The target is a lipocalin-like domain-containing protein from Chryseobacterium.

Target sequence: MKNIFLCSGILICLSFSEFQKNEFLGNWNIIDSYNIEETGVKEIALHSMIKKKITEQRSQIIFTADSIMIKQNDIISDRSKVRDLRKINRDSLVFKFDDHIASFRLKNNRTGILTVDKKAVFHIEK

Starting minibinder sequence: MSYTKEEQRELMRELRELLGNAEKMGPDYDRQVELLLQALDVLQKIMDSPEIDEEIKAELAELDEFYDEVLAGAARNYLRQPMGR

The two are predicted to dock like this:
């Protein structure tokens, strides 16, 4: 006894649920950051000092089903809506927020790499 | 290069101005970085002097705290730029 409408609804819900119930969501600590095009000894040194402050602030990137947020000093300092989310494979997402394009690649269920605009790279972990 | 006490005093004035301007540039991270790099150059000139006046050393210690606060602000600005500036 099949209701094709009901079966279609169940399949859509299961696919959507599997996508939302994934290893990408949650609070991710920023453990390293750099800019791909950064050169020059002083620029790298300055960024190294800023990176230490990022760690001291206990900075996190937070993913929810529809948002990406930044938390610094235990306060949400920025929040943006996630748009055009597309799962490339089990370990990678591509999405947009504001005027940026991001990719998020899991290395395992506790660590990953977020790249924004093919420039800013964040190594993150739970 | 060796800087006189008066020259070291002038470099300190320039350093304070650059750091004060860098603090005011939030949320413009790129401009803030430019000013912080200039401040590092001035600081290096003072630190390269073989004889640093004792009053200047004391001022550098106080300014180090302010520099640390400006860096903390820059870290906040850096992370906010990808998120929706």
């Amino acid at each position: 006894m099949k209701n094709i409408f009901l079966c279609s609804g169940i399949l859509i819900c299961l696919s959507f649920s599997e996508f939302q119930k994934n290893e990408f969501l949650g609070n991710w600590n920023i453990i390293d950051s750099y800019n791909i095009e950064e050169t020059g000894v002083k620029e790298i040194a300055l960024h190294s000092m800023i990176k230490k402050k990022i760690t001291e602030q206990r900075s996190q990137i937070i993913f929810t089903a529809d948002s990406i947020m930044i938390k610094q000093n235990d306060i949400i300092s920025d929040r943006s809506k996630v748009r055009d989310l597309r799962k490339i494979n089990r370990d990678s997402l591509v999405f947009k927020f504001d005027d940026h394009i991001a990719s998020f690649r899991l290395k395992n269920n506790r660590t990953g790499i977020l790249t924004v605009d093919k420039k800013a790279v964040f190594h993150i972990e739970k | 290069m060796s800087y006189t006490k008066e020259e070291q005093r002038e470099l300190m004035r320039e350093l304070r101005e650059l750091l004060g301007n860098a603090e005011k540039m939030g949320p413009d991270y790129d401009r803030q970085v430019e000013l912080l790099l200039q401040a590092l150059d001035v600081l290096q000139k003072i630190m390269d002097s073989p004889e640093i006046d004792e009053e200047i050393k004391a001022e550098l210690a106080e300014l180090d705290e302010f520099y640390d606060e400006v860096l903390a602000g820059a870290a906040r600005n850096y992370l906010r730029q990808p998120m929706g500036r």

All structures and effects described here come from computational predictions assessed at the interface, and none has been measured.

The first round tries A74L, and binding drops sharply in the model. A74, on the binder's third helix, rests against the target's I50. With leucine there, no reliable pose emerges, which suggests that the helix lies too close to the target to take a larger side chain easily.

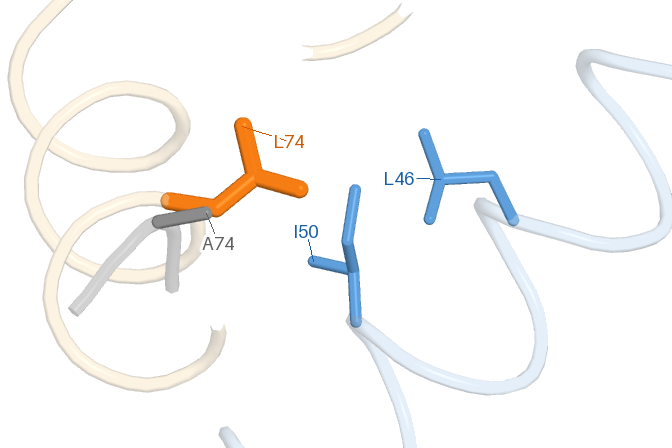
A74L beside target residues L46 and I50, with the old side chain in gray, the new one in orange and the target's residues in blue. Each close-up shows one of several predicted models, with close polar atoms joined by dashes; only those that persist from model to model count as bonds in the text.

A75L seems, in the prediction, to hurt binding badly. The binder's A75 lies against target K53, and its backbone forms a hydrogen bond with target Q72. The variant cannot be placed with confidence, and crowding is again a plausible cause.

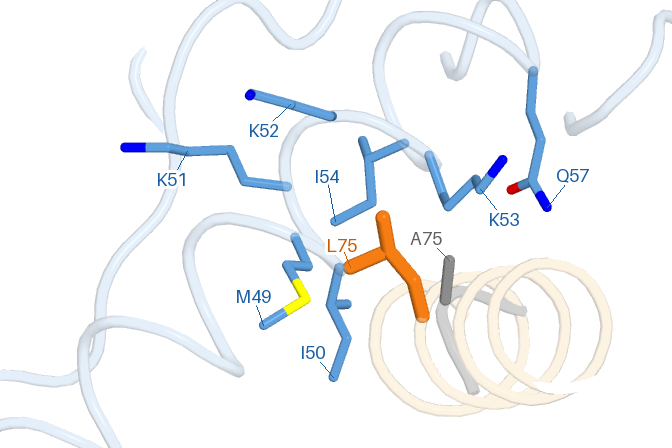
A75L, laid onto the earlier design's pose, with target residues M49 through I54 and Q57.

Calculations indicate that R76Q favors complex formation. Arginine and glutamine at this third-helix position both lean on target Q72, while the binder's Y78 now also packs against target N35. These small differences do not clearly explain the gain. The variant becomes the incumbent, the design on which further changes are made.

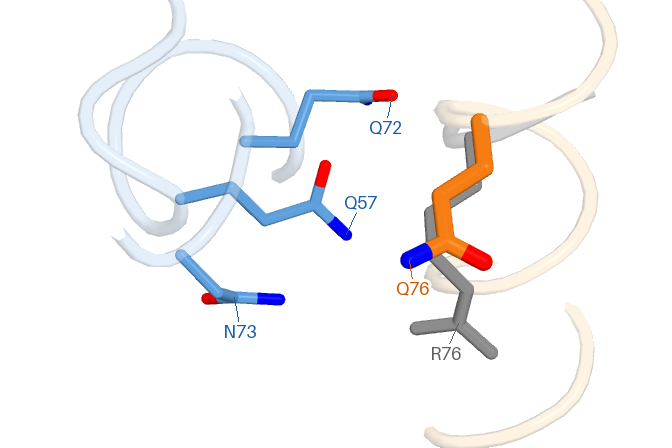
R76Q with target residues Q57, Q72 and N73.

L37F likely makes the binder looser than the incumbent. On the second helix, phenylalanine meets the same target residues as leucine, K42, E43 and L46, but the binder's A74 loses touch with target I50. The ring finds no new partner and may nudge the helices out of position.

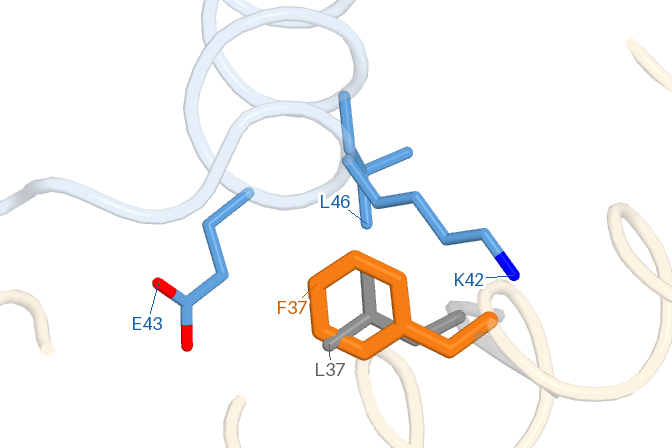
L37F with target residues K42, E43 and L46.

D68Q+P82Y is predicted to enhance affinity. Binder position 68 trades its salt bridge to target K53 for a hydrogen bond and packing. Near the end of the third helix, P82 touches target V116 and F122; tyrosine keeps both, reaches A120 and K119, and hydrogen-bonds to the latter. The binder's R80 also pairs with target D78, and its M83 gains target I61 and L114. Broader coverage may account for the improvement, though neither change is isolated. Both are carried forward.

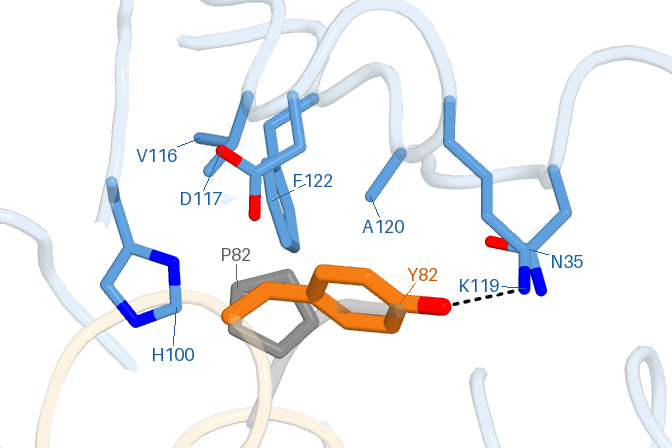
P82Y with target residues including V116, K119, A120 and F122.

Introducing A74L+Y82K is expected to lower binding. L74 this time has a pose, against target I50, but K82 retains only target A120 from the tyrosine's patch. The binder's L40 and D41 also lose packing against the target helix. Lysine probably covers this largely nonpolar patch poorly, although A74L is already costly on its own.

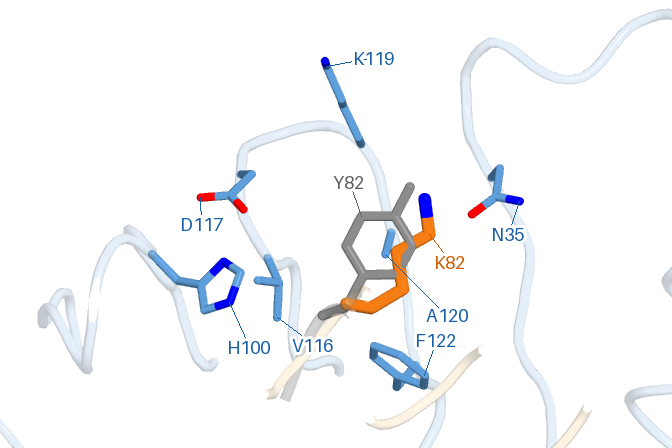
Y82K with target residues including V116, K119, A120 and F122.

With Q81L+M83Y, modelled binding falls steeply. In the incumbent, the binder's Q81 makes a backbone hydrogen bond to target H100, and M83 nestles among target I61, I68, I70, F97, L114 and F122. The variant has no dependable pose. A rigid, hydroxyl-bearing ring may fit that hydrophobic pocket badly, but Q81L could also be responsible.

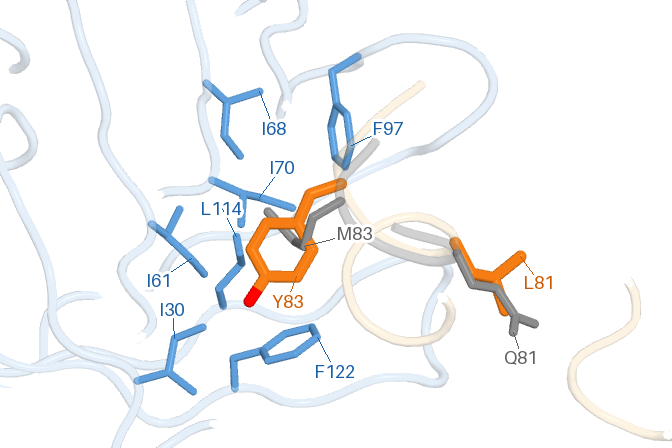
Q81L+M83Y with target residues including I61, I68, I70, F97, L114 and F122.

A75G+R85H appears binding-neutral in the prediction. Glycine gives up the alanine's packing on target K53 and only grazes the surface. At the binder's tip, histidine all but loses the arginine's backbone hydrogen bond to target D78 and its contact with D98. A new backbone hydrogen bond from binder G84 to target H100 may compensate. The incumbent stays.

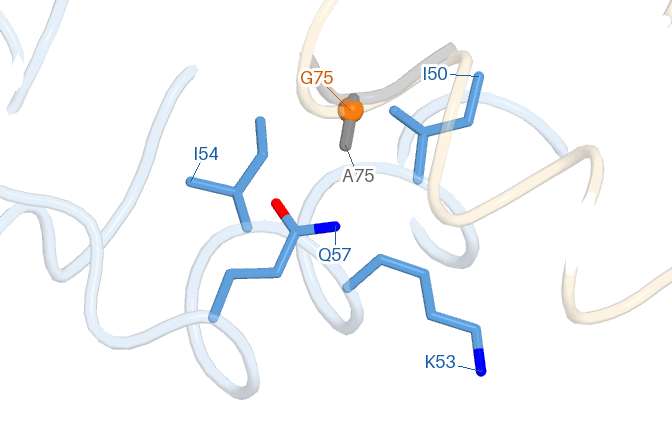
A75G with target residues I50, K53, I54 and Q57.

Calculations indicate that L37F, now made on the current incumbent, strongly disfavors complex formation. The ring keeps target K42 and L46 but loses E43. The binder's L40, D41 and Y67 also lose packing on target L46, K42 and M49, respectively, as though the extra bulk props the surfaces apart.

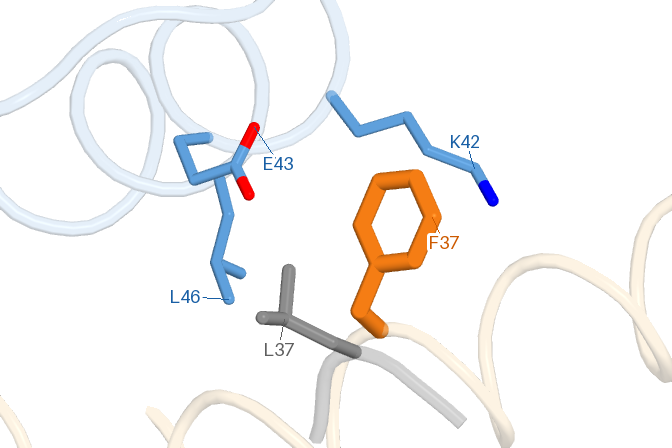
L37F against target residues K42, E43 and L46.

Y67F+M83L likely gives a tighter binder. Without its hydroxyl, binder residue 67 still lies on target M49. L83 holds target I61, I70 and F122 but lets go of I68, F97 and L114. The binder's Y82 gains a hydrogen bond to target N35, while its Y78 leaves target I54. The contacts do not readily explain the benefit, though both new side chains suit nonpolar surroundings. This pair joins the incumbent.

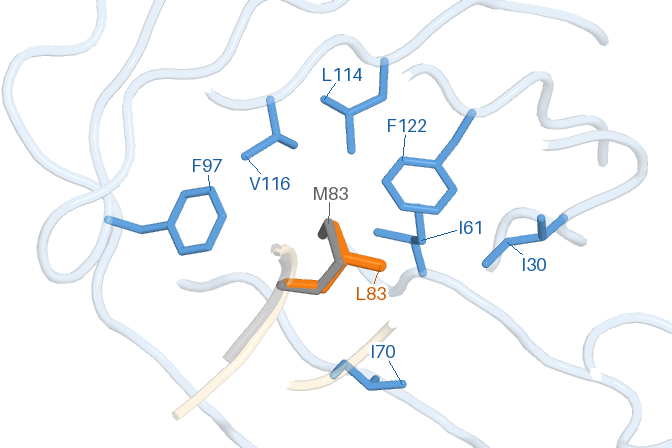
M83L with target residues including I61, I70, F97, L114 and F122.

A61D+Q76R is predicted to preserve affinity. Binder position 61 has no lasting target contact in either form, and the restored arginine rests on target Q72 as glutamine does. The binder's Y82 shifts its hydrogen bond from target N35 to K119, and its R85 loses target D98. The earlier advantage of Q76 may therefore depend on context. The incumbent is kept.

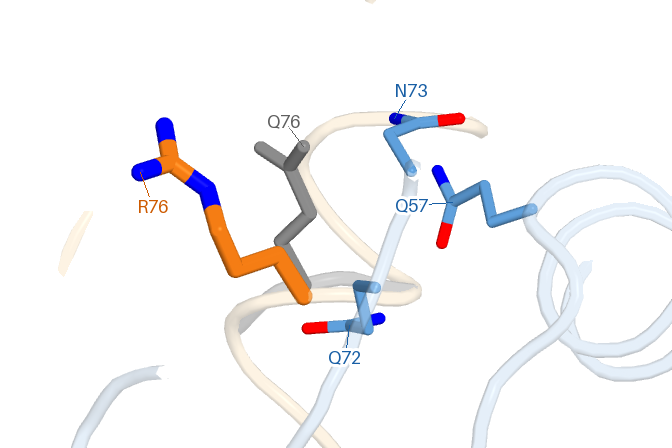
Q76R with target residues Q57, Q72 and N73.

Introducing Y82L is expected to weaken binding. Leucine keeps target A120 and F122 and touches S33, Y34 and N35, but loses V116 and the hydrogen bond to N35. The binder's Y78 also gives up N35, turning to target E38, and both it and binder L79 lose target F122. The tyrosine at 82 thus seems to help seat its neighbors.

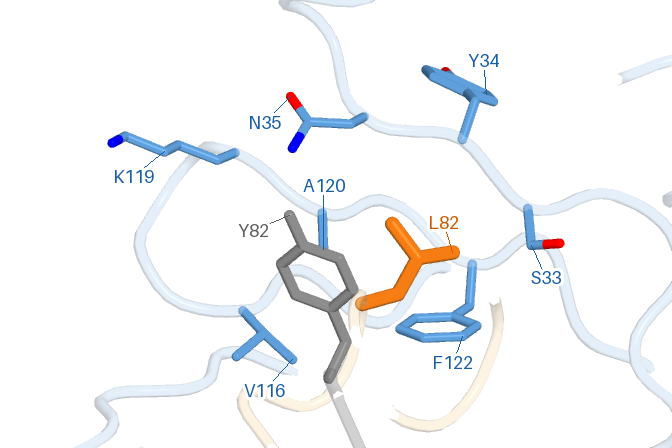
Y82L with target residues S33, Y34, N35, V116, K119, A120 and F122.

For A75Q+Y78W, binding drops markedly in the model. The incumbent's A75 fits against target K53 and I54, while its Y78 hydrogen-bonds to target N35 and packs on H47 and F122. With both enlarged, no credible pose is found. The glutamine may be enough to cause this, given the result for A75L, so tryptophan cannot be judged separately.

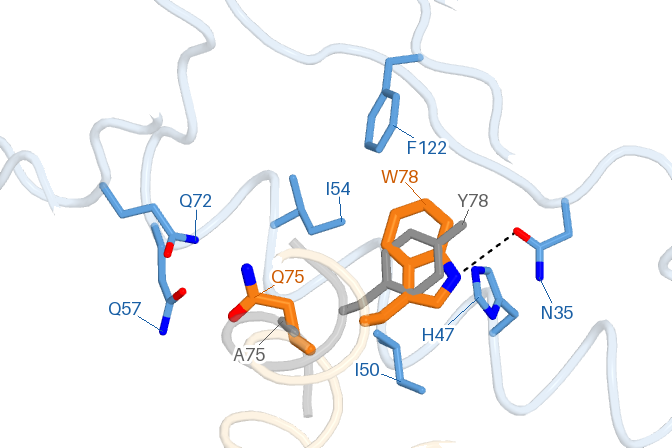
A75Q+Y78W with target residues including N35, H47, I54 and F122.

L71A+Y78F looks harmful to predicted binding. Shortening the binder's L71 preserves contact with target K53 but forfeits M49. F78 keeps its ring against target H47 and F122, yet has no hydroxyl to offer N35. Either the lost hydrophobic cover or the lost hydrogen bond could be to blame.

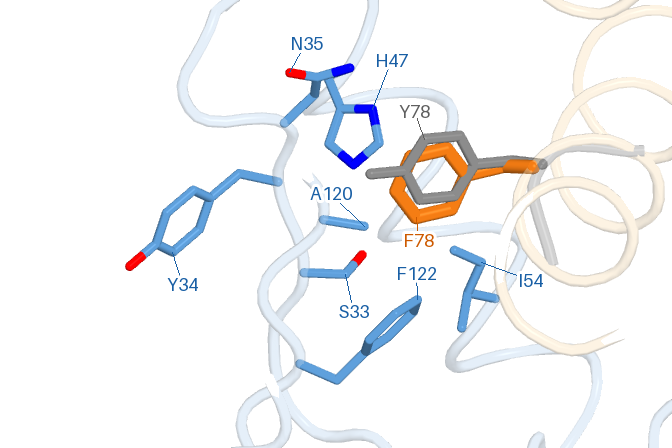
Y78F with target residues including N35, H47 and F122.

Calculations indicate that Y29M+Y78R heavily disfavors complex formation. On the binder's second helix, methionine does not sustain the tyrosine's contact with target I50. R78 leaves target N35, H47 and F122 for a salt bridge with E38 and a hydrogen bond to the backbone of target S33. Binder residues V33, Q76 and R80 lose contacts too. The new polar links apparently cannot make up for these losses.

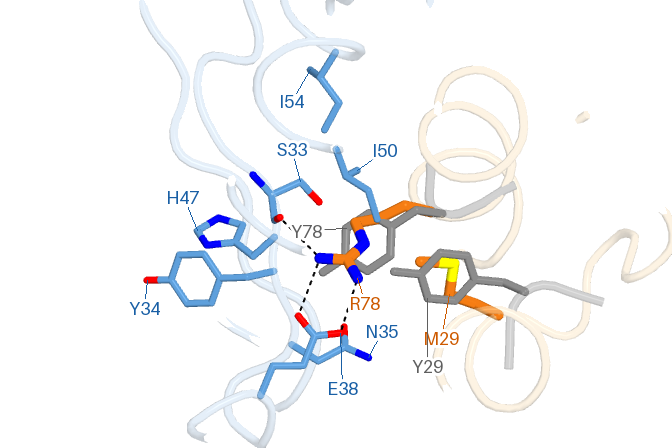
Y78R with target residues including S33, N35, E38 and H47.

A75R likely makes the binder much looser. In place of a methyl group tucked against target K53 and I54, it puts a long cationic chain, and the pose becomes uncertain. Charge repulsion from K53 may contribute, but size is the simpler explanation, since uncharged leucine fares just as poorly.

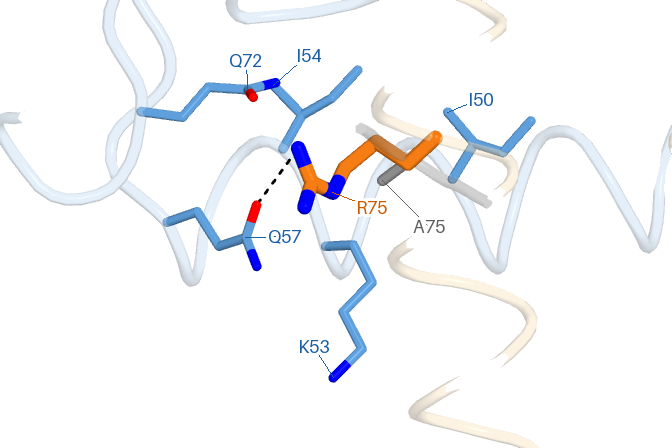
A75R with target residues I50, K53, I54, Q57 and Q72.

V33I+A75T is predicted to reduce affinity greatly. The binder's I33 touches target L46 as valine does, and T75 adds target I50 to K53 and I54. However, the binder's A74 loses I50, and its Y82 loses the hydrogen bond to target N35. Even threonine may be too bulky here, and its branching suits a helix poorly, though a contribution from V33I cannot be excluded.

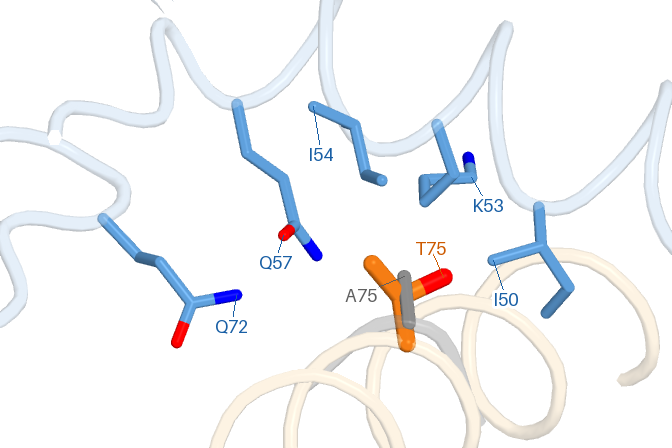
A75T with target residues I50, K53, I54, Q57 and Q72.

Introducing R80Q is expected to leave binding intact. The binder's salt bridge to target D78 disappears, and glutamine merely brushes target I70. That ion pair evidently adds little, perhaps because water competes for both charges. The incumbent remains.

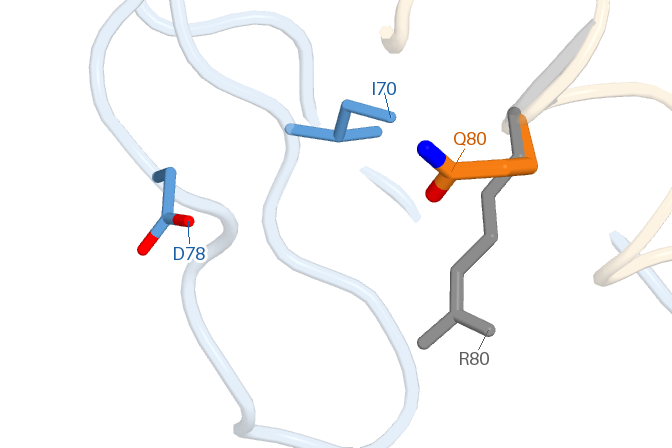
R80Q with target residues I70 and D78.

The best design carries Y67F+D68Q+R76Q+P82Y+M83L. It has a confidently modelled interface and is predicted to bind far better than the starting design.

Final sequence: MSYTKEEQRELMRELRELLGNAEKMGPDYDRQVELLLQALDVLQKIMDSPEIDEEIKAELAELDEFFQEVLAGAAQNYLRQYLGR

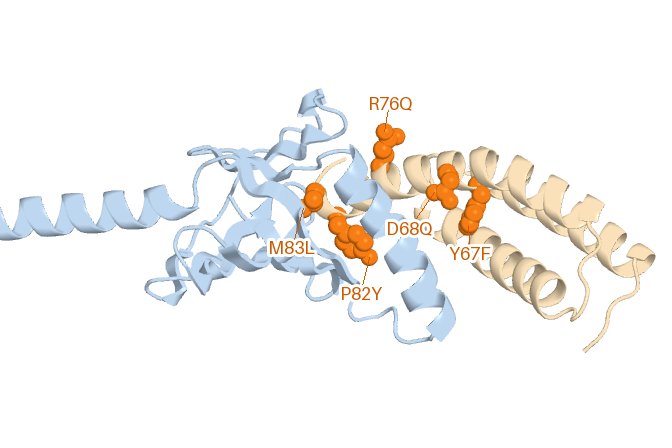
The final complex, with the target in pale blue, the binder in pale orange and the side chains that differ from the start as orange spheres.

The predictions favor a binder that lays nonpolar side chains along the target helix running through K42, L46, M49, I50 and K53. The binder's Y29, V33, L36, L37, L40, F67 and L71 provide this cover, with D41 pairing with target K42 and Q68 hydrogen-bonding to target K53. Leucine is preferred to phenylalanine at 37. Close approach appears to need small residues at binder positions 74 and 75: alanine suits both, glycine seems tolerable at 75, and every variant with a larger residue at either fares worse.

Toward the binder's C terminus, the predictions favor tyrosines at 78 and 82, whose rings pack around target F122 while both residues hydrogen-bond to target N35. The evidence is firmest at 82, since 78 is changed only alongside other positions. Aliphatic side chains at 79 and 83 fill the hydrophobic region around target I70 and F122, though L79 is never varied. The salt bridges from binder R80 and R85 appear dispensable. What the models discourage is added bulk where the helices meet, and trading the aromatic contacts for charged ones.